The target is a glutaredoxin domain-containing protein from sponges (Porifera), possibly a single domain of it.

Target sequence: MAAKELVDKILKENKVAVFSKSYCPYCKMAKASLNETGVKYYLMEMEDRPDCDAIQNYLAQLTGGRTVPRVFIGGVCIGGGSETQEMQRSGELVAKLKEVGAL

Starting nanobody binder, numbered sequentially along the chain: QVQLQESGGGLVQAGDSLRLSCTTSGSSISDYYVGWFRQAPGEEREFGASISFIGLINYADSVKGRFTISRDNAKNTVYLQMNSLKAEDTAVYYCAAVHKFRLRRSRWYDYWGQGTQVTVSS

A model of the two together, with the target as the first chain:
Amino acid sequence: MAAKELVDKILKENKVAVFSKSYCPYCKMAKASLNETGVKYYLMEMEDRPDCDAIQNYLAQLTGGRTVPRVFIGGVCIGGGSETQEMQRSGELVAKLKEVGAL
Amino acid sequence: QVQLQESGGGLVQAGDSLRLSCTTSGSSISDYYVGWFRQAPGEEREFGASISFIGLINYADSVKGRFTISRDNAKNTVYLQMNSLKAEDTAVYYCAAVHKFRLRRSRWYDYWGQGTQVTVSS
């Protein structure tokens, strides 16, 4: 499955999705912030995938950034680890998770 | 830039149906996450329903099962079909949109329509 088709399917099927590399501190930050809410989310740890570069290239096209993590709520990219943490600290993360029906 | 225009509001009786339209100009609606909100006098604006550019749909509990959101990208329009209307549904209804490439903004929705009045009499 081509990277575009795979990512689009994941975003269509999942109200919350995280594209991540397991060793990345910002990816750990995003996951920690989401975990504090109790939300269930789709997680792809990409570092060992044969199609990792293709997925990151498509994510760059889609979001304007190639870095990990890429965090999606309701199909809209909210950014990476810092943006996710800021939204958690402000209470906006829980509010948006409820709005899209993930909580 | 996109401009949003709501239409289809009016006065109806409880139990009736009504369909609202949110039509875009200046840009195609196909790349937008679109939400419907409502605001009754003296109350805060309330989320009703949303549809993503890839078809993910969500509803507030207060309207689930009665309202249906849909999109017709060829007509640059998102619809809100409202069935089994109640007096509590009386409000100004707004559509709002955000482009799929939204990053690092303080608010979720960048574009708002002017609103259309829906009044449900008992």
């Amino acid at each position: 499955m081509a990277a575009k088709e795979l990512v689009d399917k994941i975003l269509k099927e999942n109200k919350v999705a995280v594209f991540s590399k397991s060793y990345c501190p910002y990816c750990k930050m995003a996951k920690a912030s989401l975990n504090e809410t109790g939300v269930k989310y789709y997680l792809m740890e990409m570092e060992d995938r044969p199609d990792c570069d293709a997925i990151q290239n498509y994510l760059a096209q889609l979001t304007g950034g190639r870095t990990v993590p890429r965090v999606f709520i309701g199909g809209v990219c909210i950014g990476g680890g810092s943006e996710t943490q800021e939204m958690q600290r402000s209470g906006e993360l829980v509010a948006k998770l409820k709005e899209v029906g993930a909580l | 830039q996109v401009q949003l225009q709501e239409s289809g509001g009016g006065l109806v009786q409880a139990g009736d149906s009504l369909r609202l339209s949110c039509t875009t100009s200046g840009s195609s609606i196909s790349d937008y996450y679109v939400g419907w909100f409502r605001q009754a006098p003296g109350e805060e604006r309330e989320f009703g329903a949303s549809i993503s550019f890839i078809g993910l749909i969500n509803y507030a509990d207060s309207v689930k099962g009665r309202f249906t959101i849909s999109r017709d990208n060829a007509k640059n329009t998102v619809y809100l079909q409202m069935n089994s209307l109640k007096a509590e549904d009386t409000a100004v209804y707004y559509c709002a949109a955000v482009h799929k490439f939204r990053l690092r903004r303080s608010r979720w929705y960048d574009y708002w329509g002017q609103g259309t009045q829906v009044t449900v009499s008992s």

Every structure and binding outcome here is a computed prediction, with no experimental measurement behind it.

Problem: The starting design is the template. Its S106, in CDR3, has no steady contact with the target. Would S106->A be worth keeping for binding purposes?

Solution: Not especially; predicted binding hardly changes. The mutant's pose is uncertain, but the serine hydroxyl seems to contribute little. The template stays.

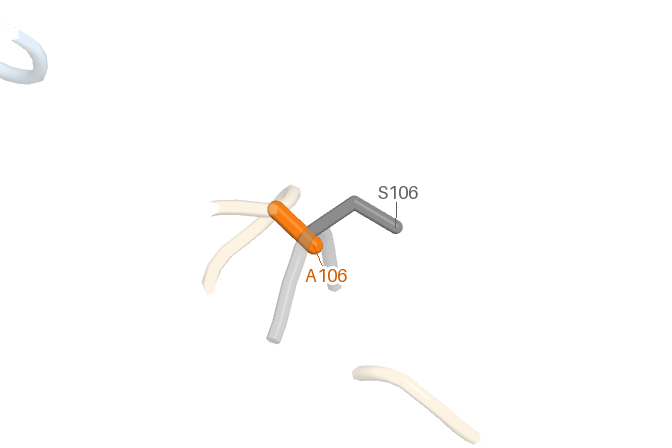
S106->A has no target residue near enough to draw; close-ups show old side chains in gray, new ones in orange and target residues in blue. In every panel, a dashed line is a polar contact in that particular model; the text goes by what most predictions agree on, which may be fewer bonds.

Problem: Binder N58, in CDR2, hydrogen-bonds to the backbone of target E99 and rests against target V100. Would N58->D make the complex more or less stable?

Solution: Less stable, by prediction, with no reliable pose. Aspartate cannot donate a hydrogen bond as the amide can, and its charge may repel target E99. The template keeps N58.

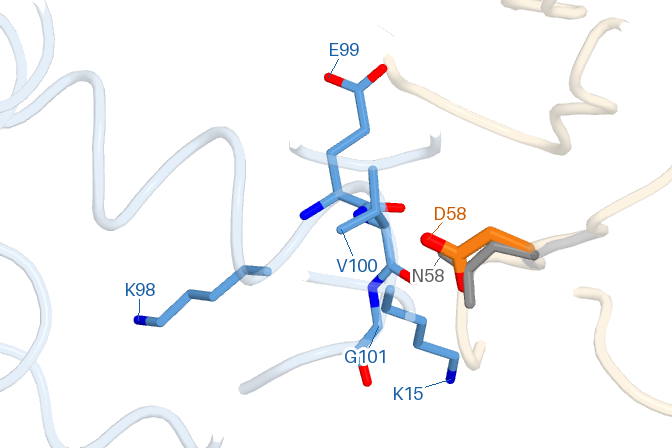
N58->D, laid onto the template's pose, near target K15, E99 and V100.

Problem: Binder Y109, in CDR3, hydrogen-bonds to target E99. With Y109->F, does the binder become less sticky?

Solution: Yes, it is predicted to be less sticky, and its placement is uncertain. Phenylalanine keeps the ring but lacks the hydroxyl, suggesting that the hydrogen bond matters. Y109 stays.

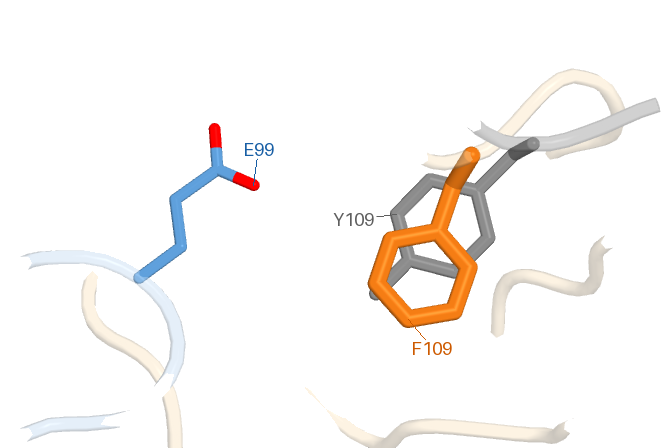
Y109->F beside target E99.

Problem: In CDR2, binder I54 touches target L11 and binder L56 touches target G74, while binder Y109 bonds to target E99. Would I54->D, L56->F and Y109->V together be worth keeping?

Solution: No, predicted binding declines, and no dependable pose emerges. Placing a charge against leucine and losing the tyrosine hydroxyl are both plausible costs, though this mutant cannot separate them. All three substitutions are dropped.

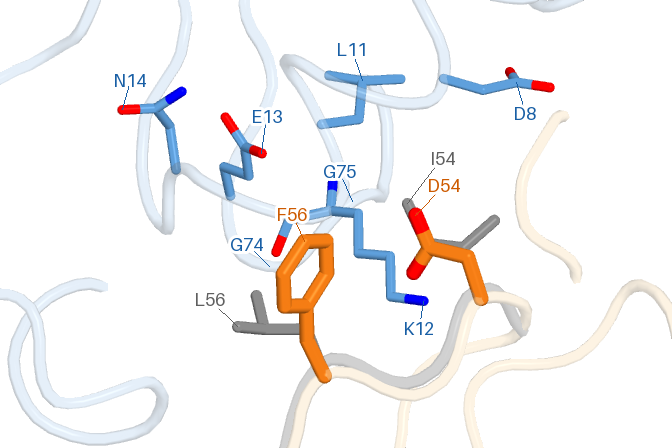
I54->D and L56->F, laid onto the template's pose, near target D8, L11, K12 and G74.

Problem: If Y109->N replaced the binder tyrosine that bonds to target E99, would the complex be more or less stable?

Solution: Less stable in the prediction, with the pose unresolved. Asparagine can donate a hydrogen bond but is probably too short to stand in for tyrosine. The template is unchanged.

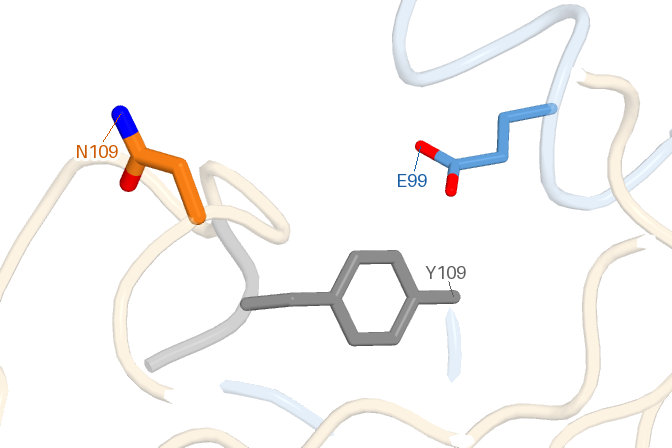
Y109->N beside target E99.

Problem: Binder K100, in CDR3, grazes target L62. Does K100->D make the binder less sticky?

Solution: Yes, less sticky is the prediction, and the mutant has no trustworthy pose. A short, charged side chain is probably a poor neighbor for leucine. The substitution is rejected.

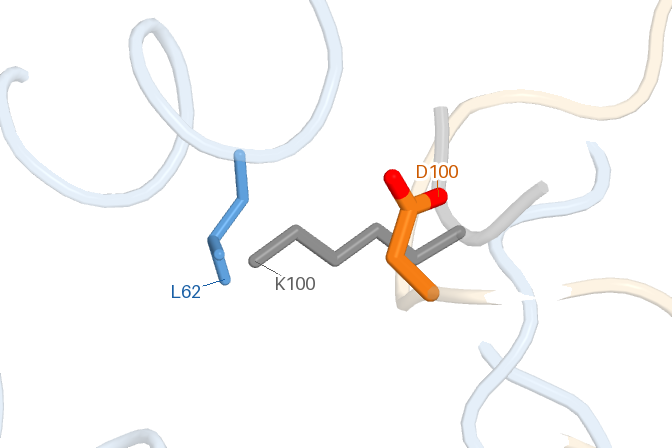
K100->D beside target L62.

Problem: Binder L103, in CDR3, makes no consistent target contact. Would L103->G be worth adopting?

Solution: Yes, predicted binding improves, and this mutant becomes the template. G103 only brushes target C77 and I78, but binder K100 and R102 now form backbone-to-backbone hydrogen bonds with target C77, and binder W108 gains a backbone hydrogen bond to target E92. Binder N58 loses its bond to target E99, and binder F101 leaves target L62. Removing the leucine probably lets CDR3 settle along the target strand containing C77.

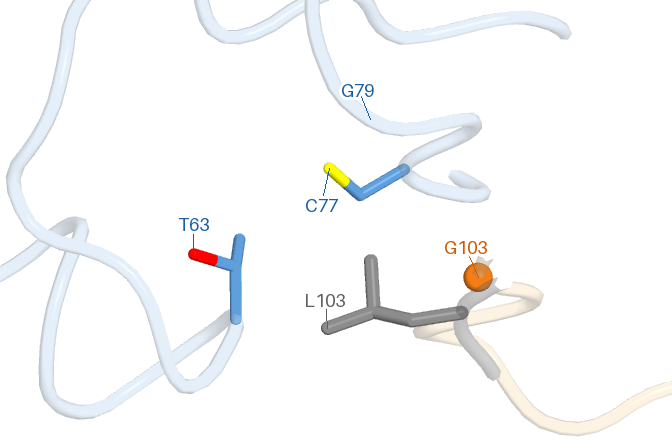
L103->G near target T63, C77 and G79.

Problem: Binder N58 now simply lies against target V100. Would N58->D in this template make the complex more or less stable?

Solution: Much less stable, as modelled, with no reliable pose. Since there was no hydrogen bond to lose this time, the likelier cost is a negative charge near target E99 and V100. N58 stays.

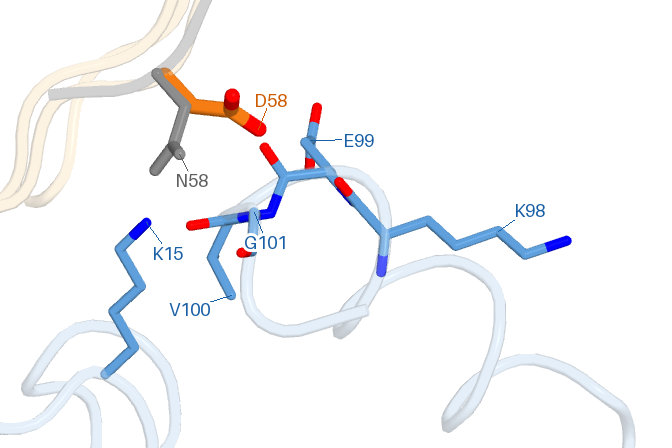
N58->D, laid onto the template's pose, near target K98, E99 and V100.

Problem: Binder F53, in CDR2, contacts target G75. In CDR3, binder F101 contacts target T63 and C77, and binder R107 grazes target E92. With F53->L, F101->M and R107->S, does the binder become less sticky?

Solution: No, it is predicted to be about equally sticky, so the template stays. L53 still meets target G75, M101 lies against target L62 and T63, and S107 has no steady partner. Binder N58 regains its bond to target E99, and binder V98 contacts target V76. Nonaromatic hydrophobic residues seem acceptable at 53 and 101, at least in this combination.

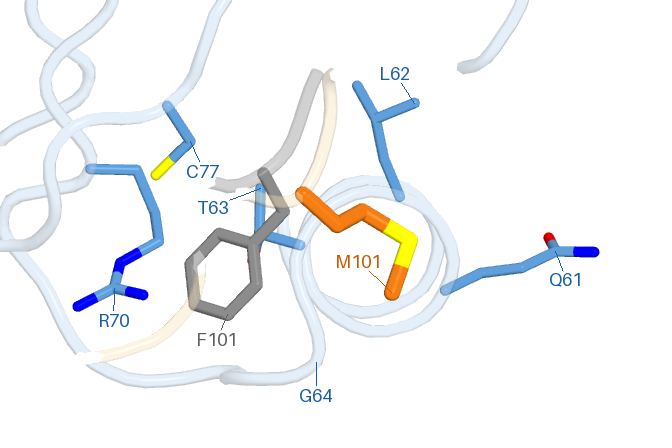
F101->M near target L62, T63 and C77.

Problem: Binder F101 contacts target T63 and C77, binder R104 forms salt bridges with target E83 and E86, and binder Y109 touches and hydrogen-bonds to target E99. Would F101->L, R104->H and Y109->K be worth keeping?

Solution: No, predicted binding falls sharply, leaving no dependable pose. Histidine is shorter than arginine and mostly neutral, so the salt bridges probably suffer, and the tyrosine is lost too. No single substitution can be blamed, and none is kept.

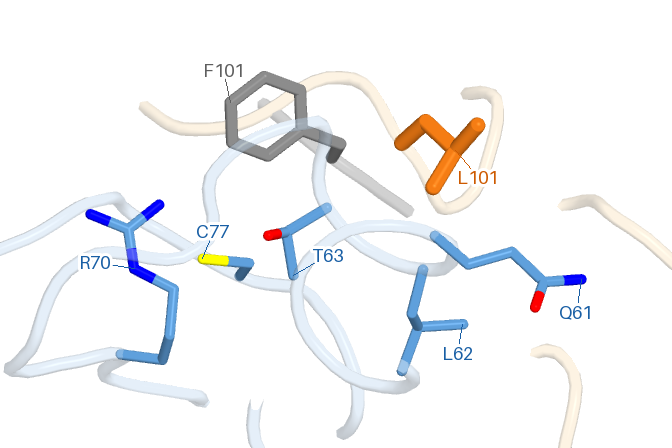
F101->L near target L62, T63 and C77.

Problem: Binder K100 bonds to target C77 backbone to backbone. Would K100->V make the complex more or less stable?

Solution: More stable, by prediction, and this mutant is the new template. Valine keeps the backbone bond and nestles against target L62. Binder F53 gains target L11, binder I54 gains target D8, and binder N58 bonds to the backbone of target E99 again, although binder W108 loses target M87 and its bond to target E92. Valine is hydrophobic and favors extended backbones, which probably suits a position paired with a strand beside a leucine.

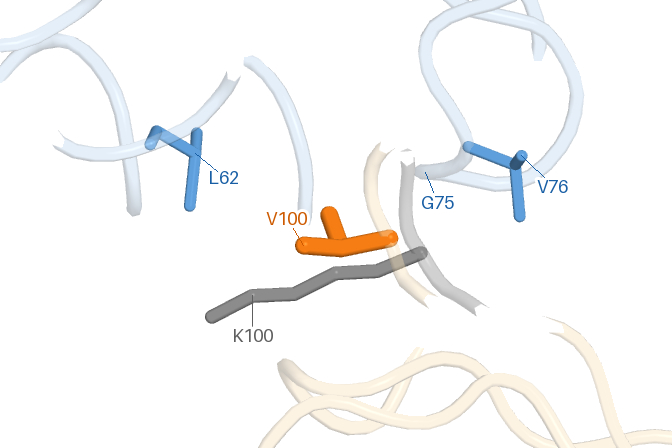
K100->V near target L62, G75 and V76.

Problem: Binder V100 touches target L62 and shares a backbone bond with target C77. Does V100->L make the binder less sticky?

Solution: Yes, it is expected to be less sticky, so valine stays. Leucine keeps both interactions, but binder F53 loses target L11. Hydrophobicity alone seems insufficient; branching at the beta carbon, close to the backbone, may fit better here.

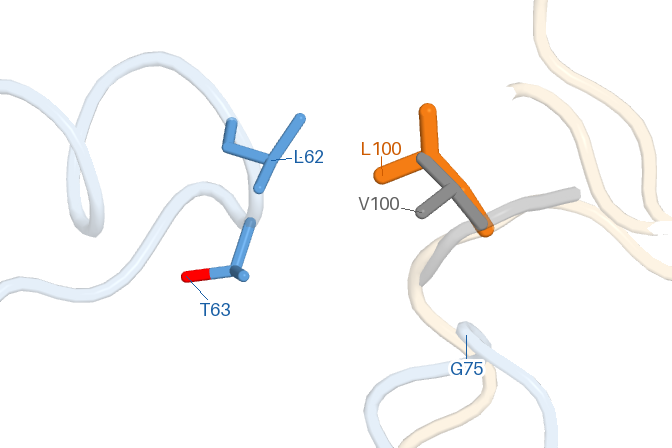
V100->L near target L62, T63 and G75.

Problem: Binder Y33, in CDR1, covers target G74, V76 and V100. Would Y33->D be worth adopting?

Solution: No, predicted binding declines steeply, and the pose becomes uncertain. A small carboxylate probably cannot cover this nonpolar patch as a broad ring does, and it is costly to bury. Y33 stays.

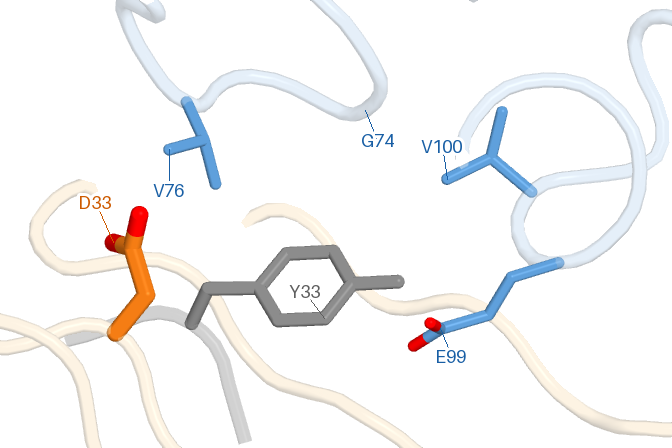
Y33->D near target G74, V76, E99 and V100.

Problem: Binder R105, in CDR3, makes only glancing contact with target E92. Would R105->M make the complex more or less stable?

Solution: Far less stable in the prediction, with no reliable pose. So light a contact does not explain the drop, though arginine's charge may attract the nearby target glutamates from a distance. The template keeps R105.

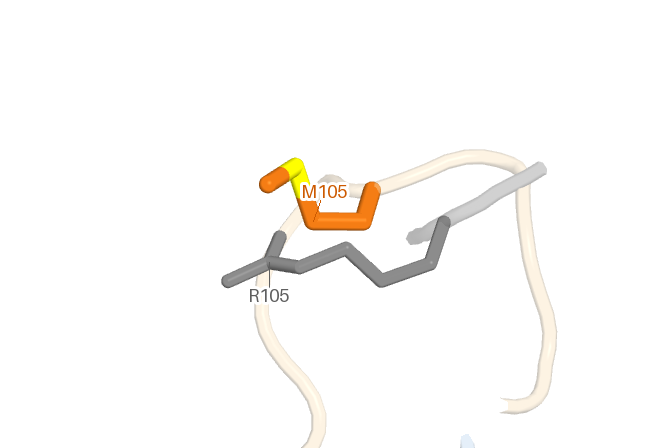
R105->M, with no target residue near enough to draw.

Problem: Three binder CDR3 residues touch the target lightly: V98 at target V76, G103 at target C77 and I78, and R107 at target E92. With V98->S, G103->L and R107->H, does the binder become less sticky?

Solution: Yes, much less sticky by prediction, and it cannot be placed with confidence. Restoring leucine at 103 reverses an earlier gain and may crowd the target strand, but the other substitutions could contribute. The mutant is discarded.

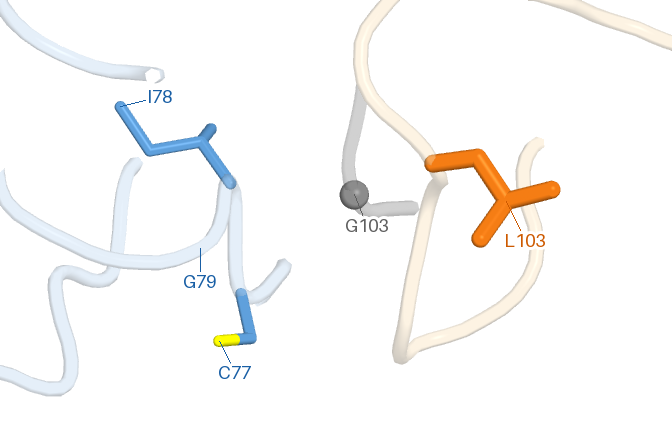
G103->L near target C77, I78 and G79.

Problem: Binder I54 sits against D8, L11 and K12 on a target helix. Would I54->V be worth keeping?

Solution: Yes, predicted binding improves, making this mutant the template. Valine touches the same residues. Binder R102 gains target V76 and binder R104 gains contact with target E86, while binder framework residue F47 leaves target E99. The local contacts do not explain the gain; the smaller side chain may let the binder seat a little differently.

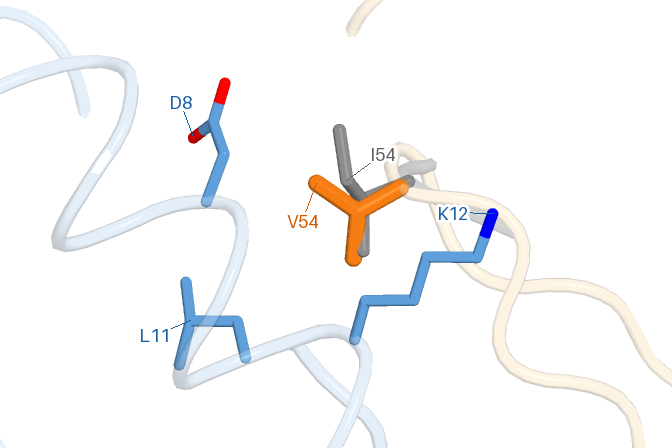
I54->V beside target D8, L11 and K12.

Problem: Binder R102 and G103 both form backbone bonds with target C77, R102 also touches target V76, and binder S106 grazes target E92. Would R102->N, G103->P and S106->G make the complex more or less stable?

Solution: Much more stable, as modelled, and this mutant becomes the template. N102 keeps the backbone bond to target C77. P103 has no backbone NH to donate and instead brushes target C77, I78, G79, E83 and M87. G106 makes backbone hydrogen bonds to target E92 and K96. Binder R105 now contacts target E92 and hydrogen-bonds to target S90, and binder Y33 rests on target V100. Binder L56 leaves target G74, and binder N58 loses target E99 and V100.

A compact, rigid proline and a flexible glycine may shape the loop to reach both strand and helix, but the credit belongs to the three substitutions together.

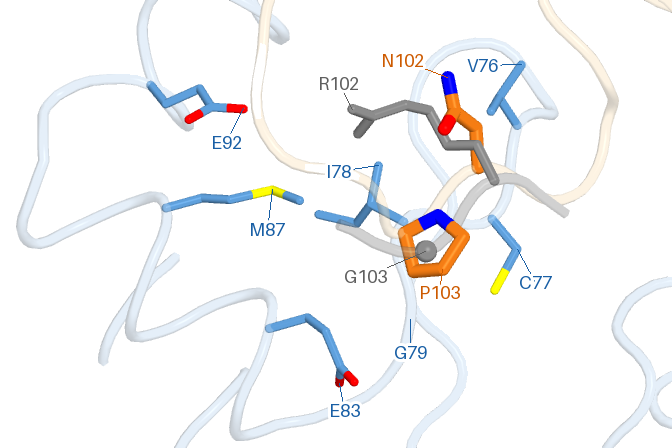
R102->N and G103->P near target V76, C77, I78, E83 and M87.

Problem: Binder S52, in CDR2, just grazes target G74. Does S52->G make the binder less sticky?

Solution: Yes, it is predicted to be far less sticky. Glycine makes the same faint contact, so the interface offers no explanation. Serine may help hold CDR2 in shape, and it stays.

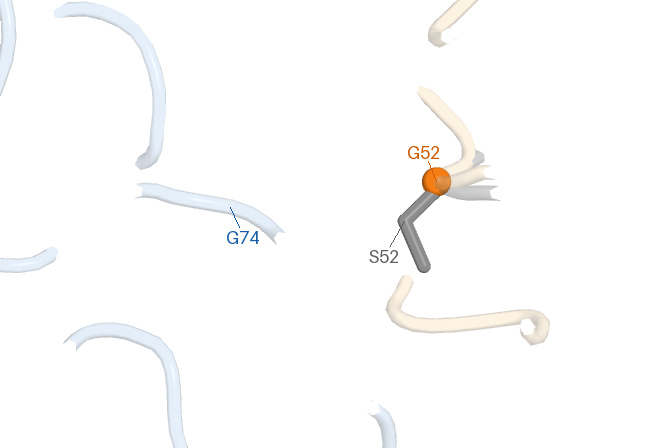
S52->G beside target G74.

Problem: Binder V100 shares a backbone bond with target C77, binder F101 contacts target T63 and C77, and binder G106 makes backbone bonds to target E92 and K96. Would V100->I, F101->Y and G106->S be worth keeping?

Solution: Not especially; predicted binding is about the same, and the template stays. All those interactions persist and I100 touches target L62, while binder R105 loses its bond to target S90. Isoleucine shares valine's beta branching and tyrosine retains the ring, which may explain the tolerance. The bonds at 106 do not appear to require glycine.

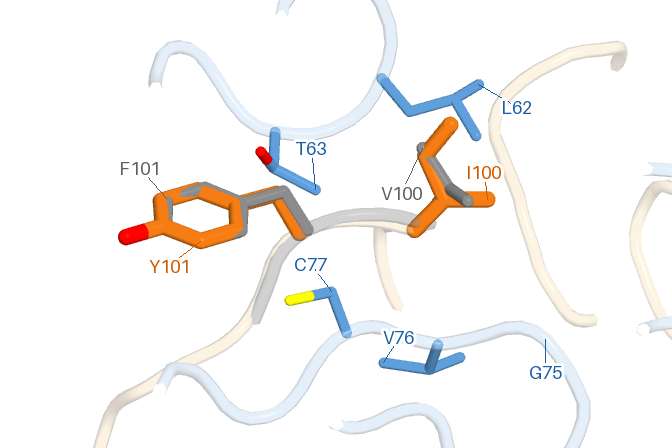
V100->I and F101->Y near target L62, T63 and C77.

The best design overall is this template, carrying I54->V, K100->V, R102->N, L103->P and S106->G. It is predicted to bind far better than the starting design, with a confidently modelled interface.

Final sequence: QVQLQESGGGLVQAGDSLRLSCTTSGSSISDYYVGWFRQAPGEEREFGASISFVGLINYADSVKGRFTISRDNAKNTVYLQMNSLKAEDTAVYYCAAVHVFNPRRGRWYDYWGQGTQVTVSS

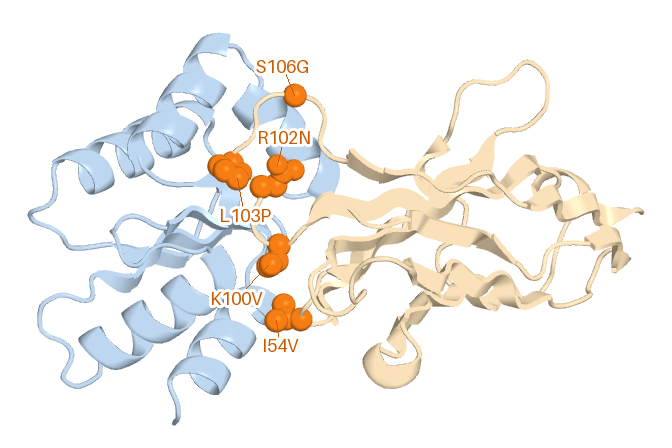
The final complex, with the target in pale blue, the binder in pale orange and side chains that differ from the start as orange spheres.

The predictions favor a CDR3 that pairs its backbone with target C77 through binder positions 100 and 102. Position 100 suits a beta-branched hydrophobic residue, 101 a sizable hydrophobic or aromatic one against target T63, and 103 a compact glycine or proline. Binder R105 supplies a salt bridge to target E92 and a hydrogen bond to target S90, while a small residue at 106 brings its backbone to target E92 and K96.

Around this core, the predictions favor binder Y33 and W108 over the nonpolar patch at target V76 and V100, a hydrophobic residue at 53 by target G75, and valine at 54 against the helix bearing target L11. They also favor retaining binder S52 and Y109, although neither is a main contact in the final model. They disfavor aspartate at binder positions 33, 58 and 100, leucine at 100 or 103, and replacing the charged R105 with methionine.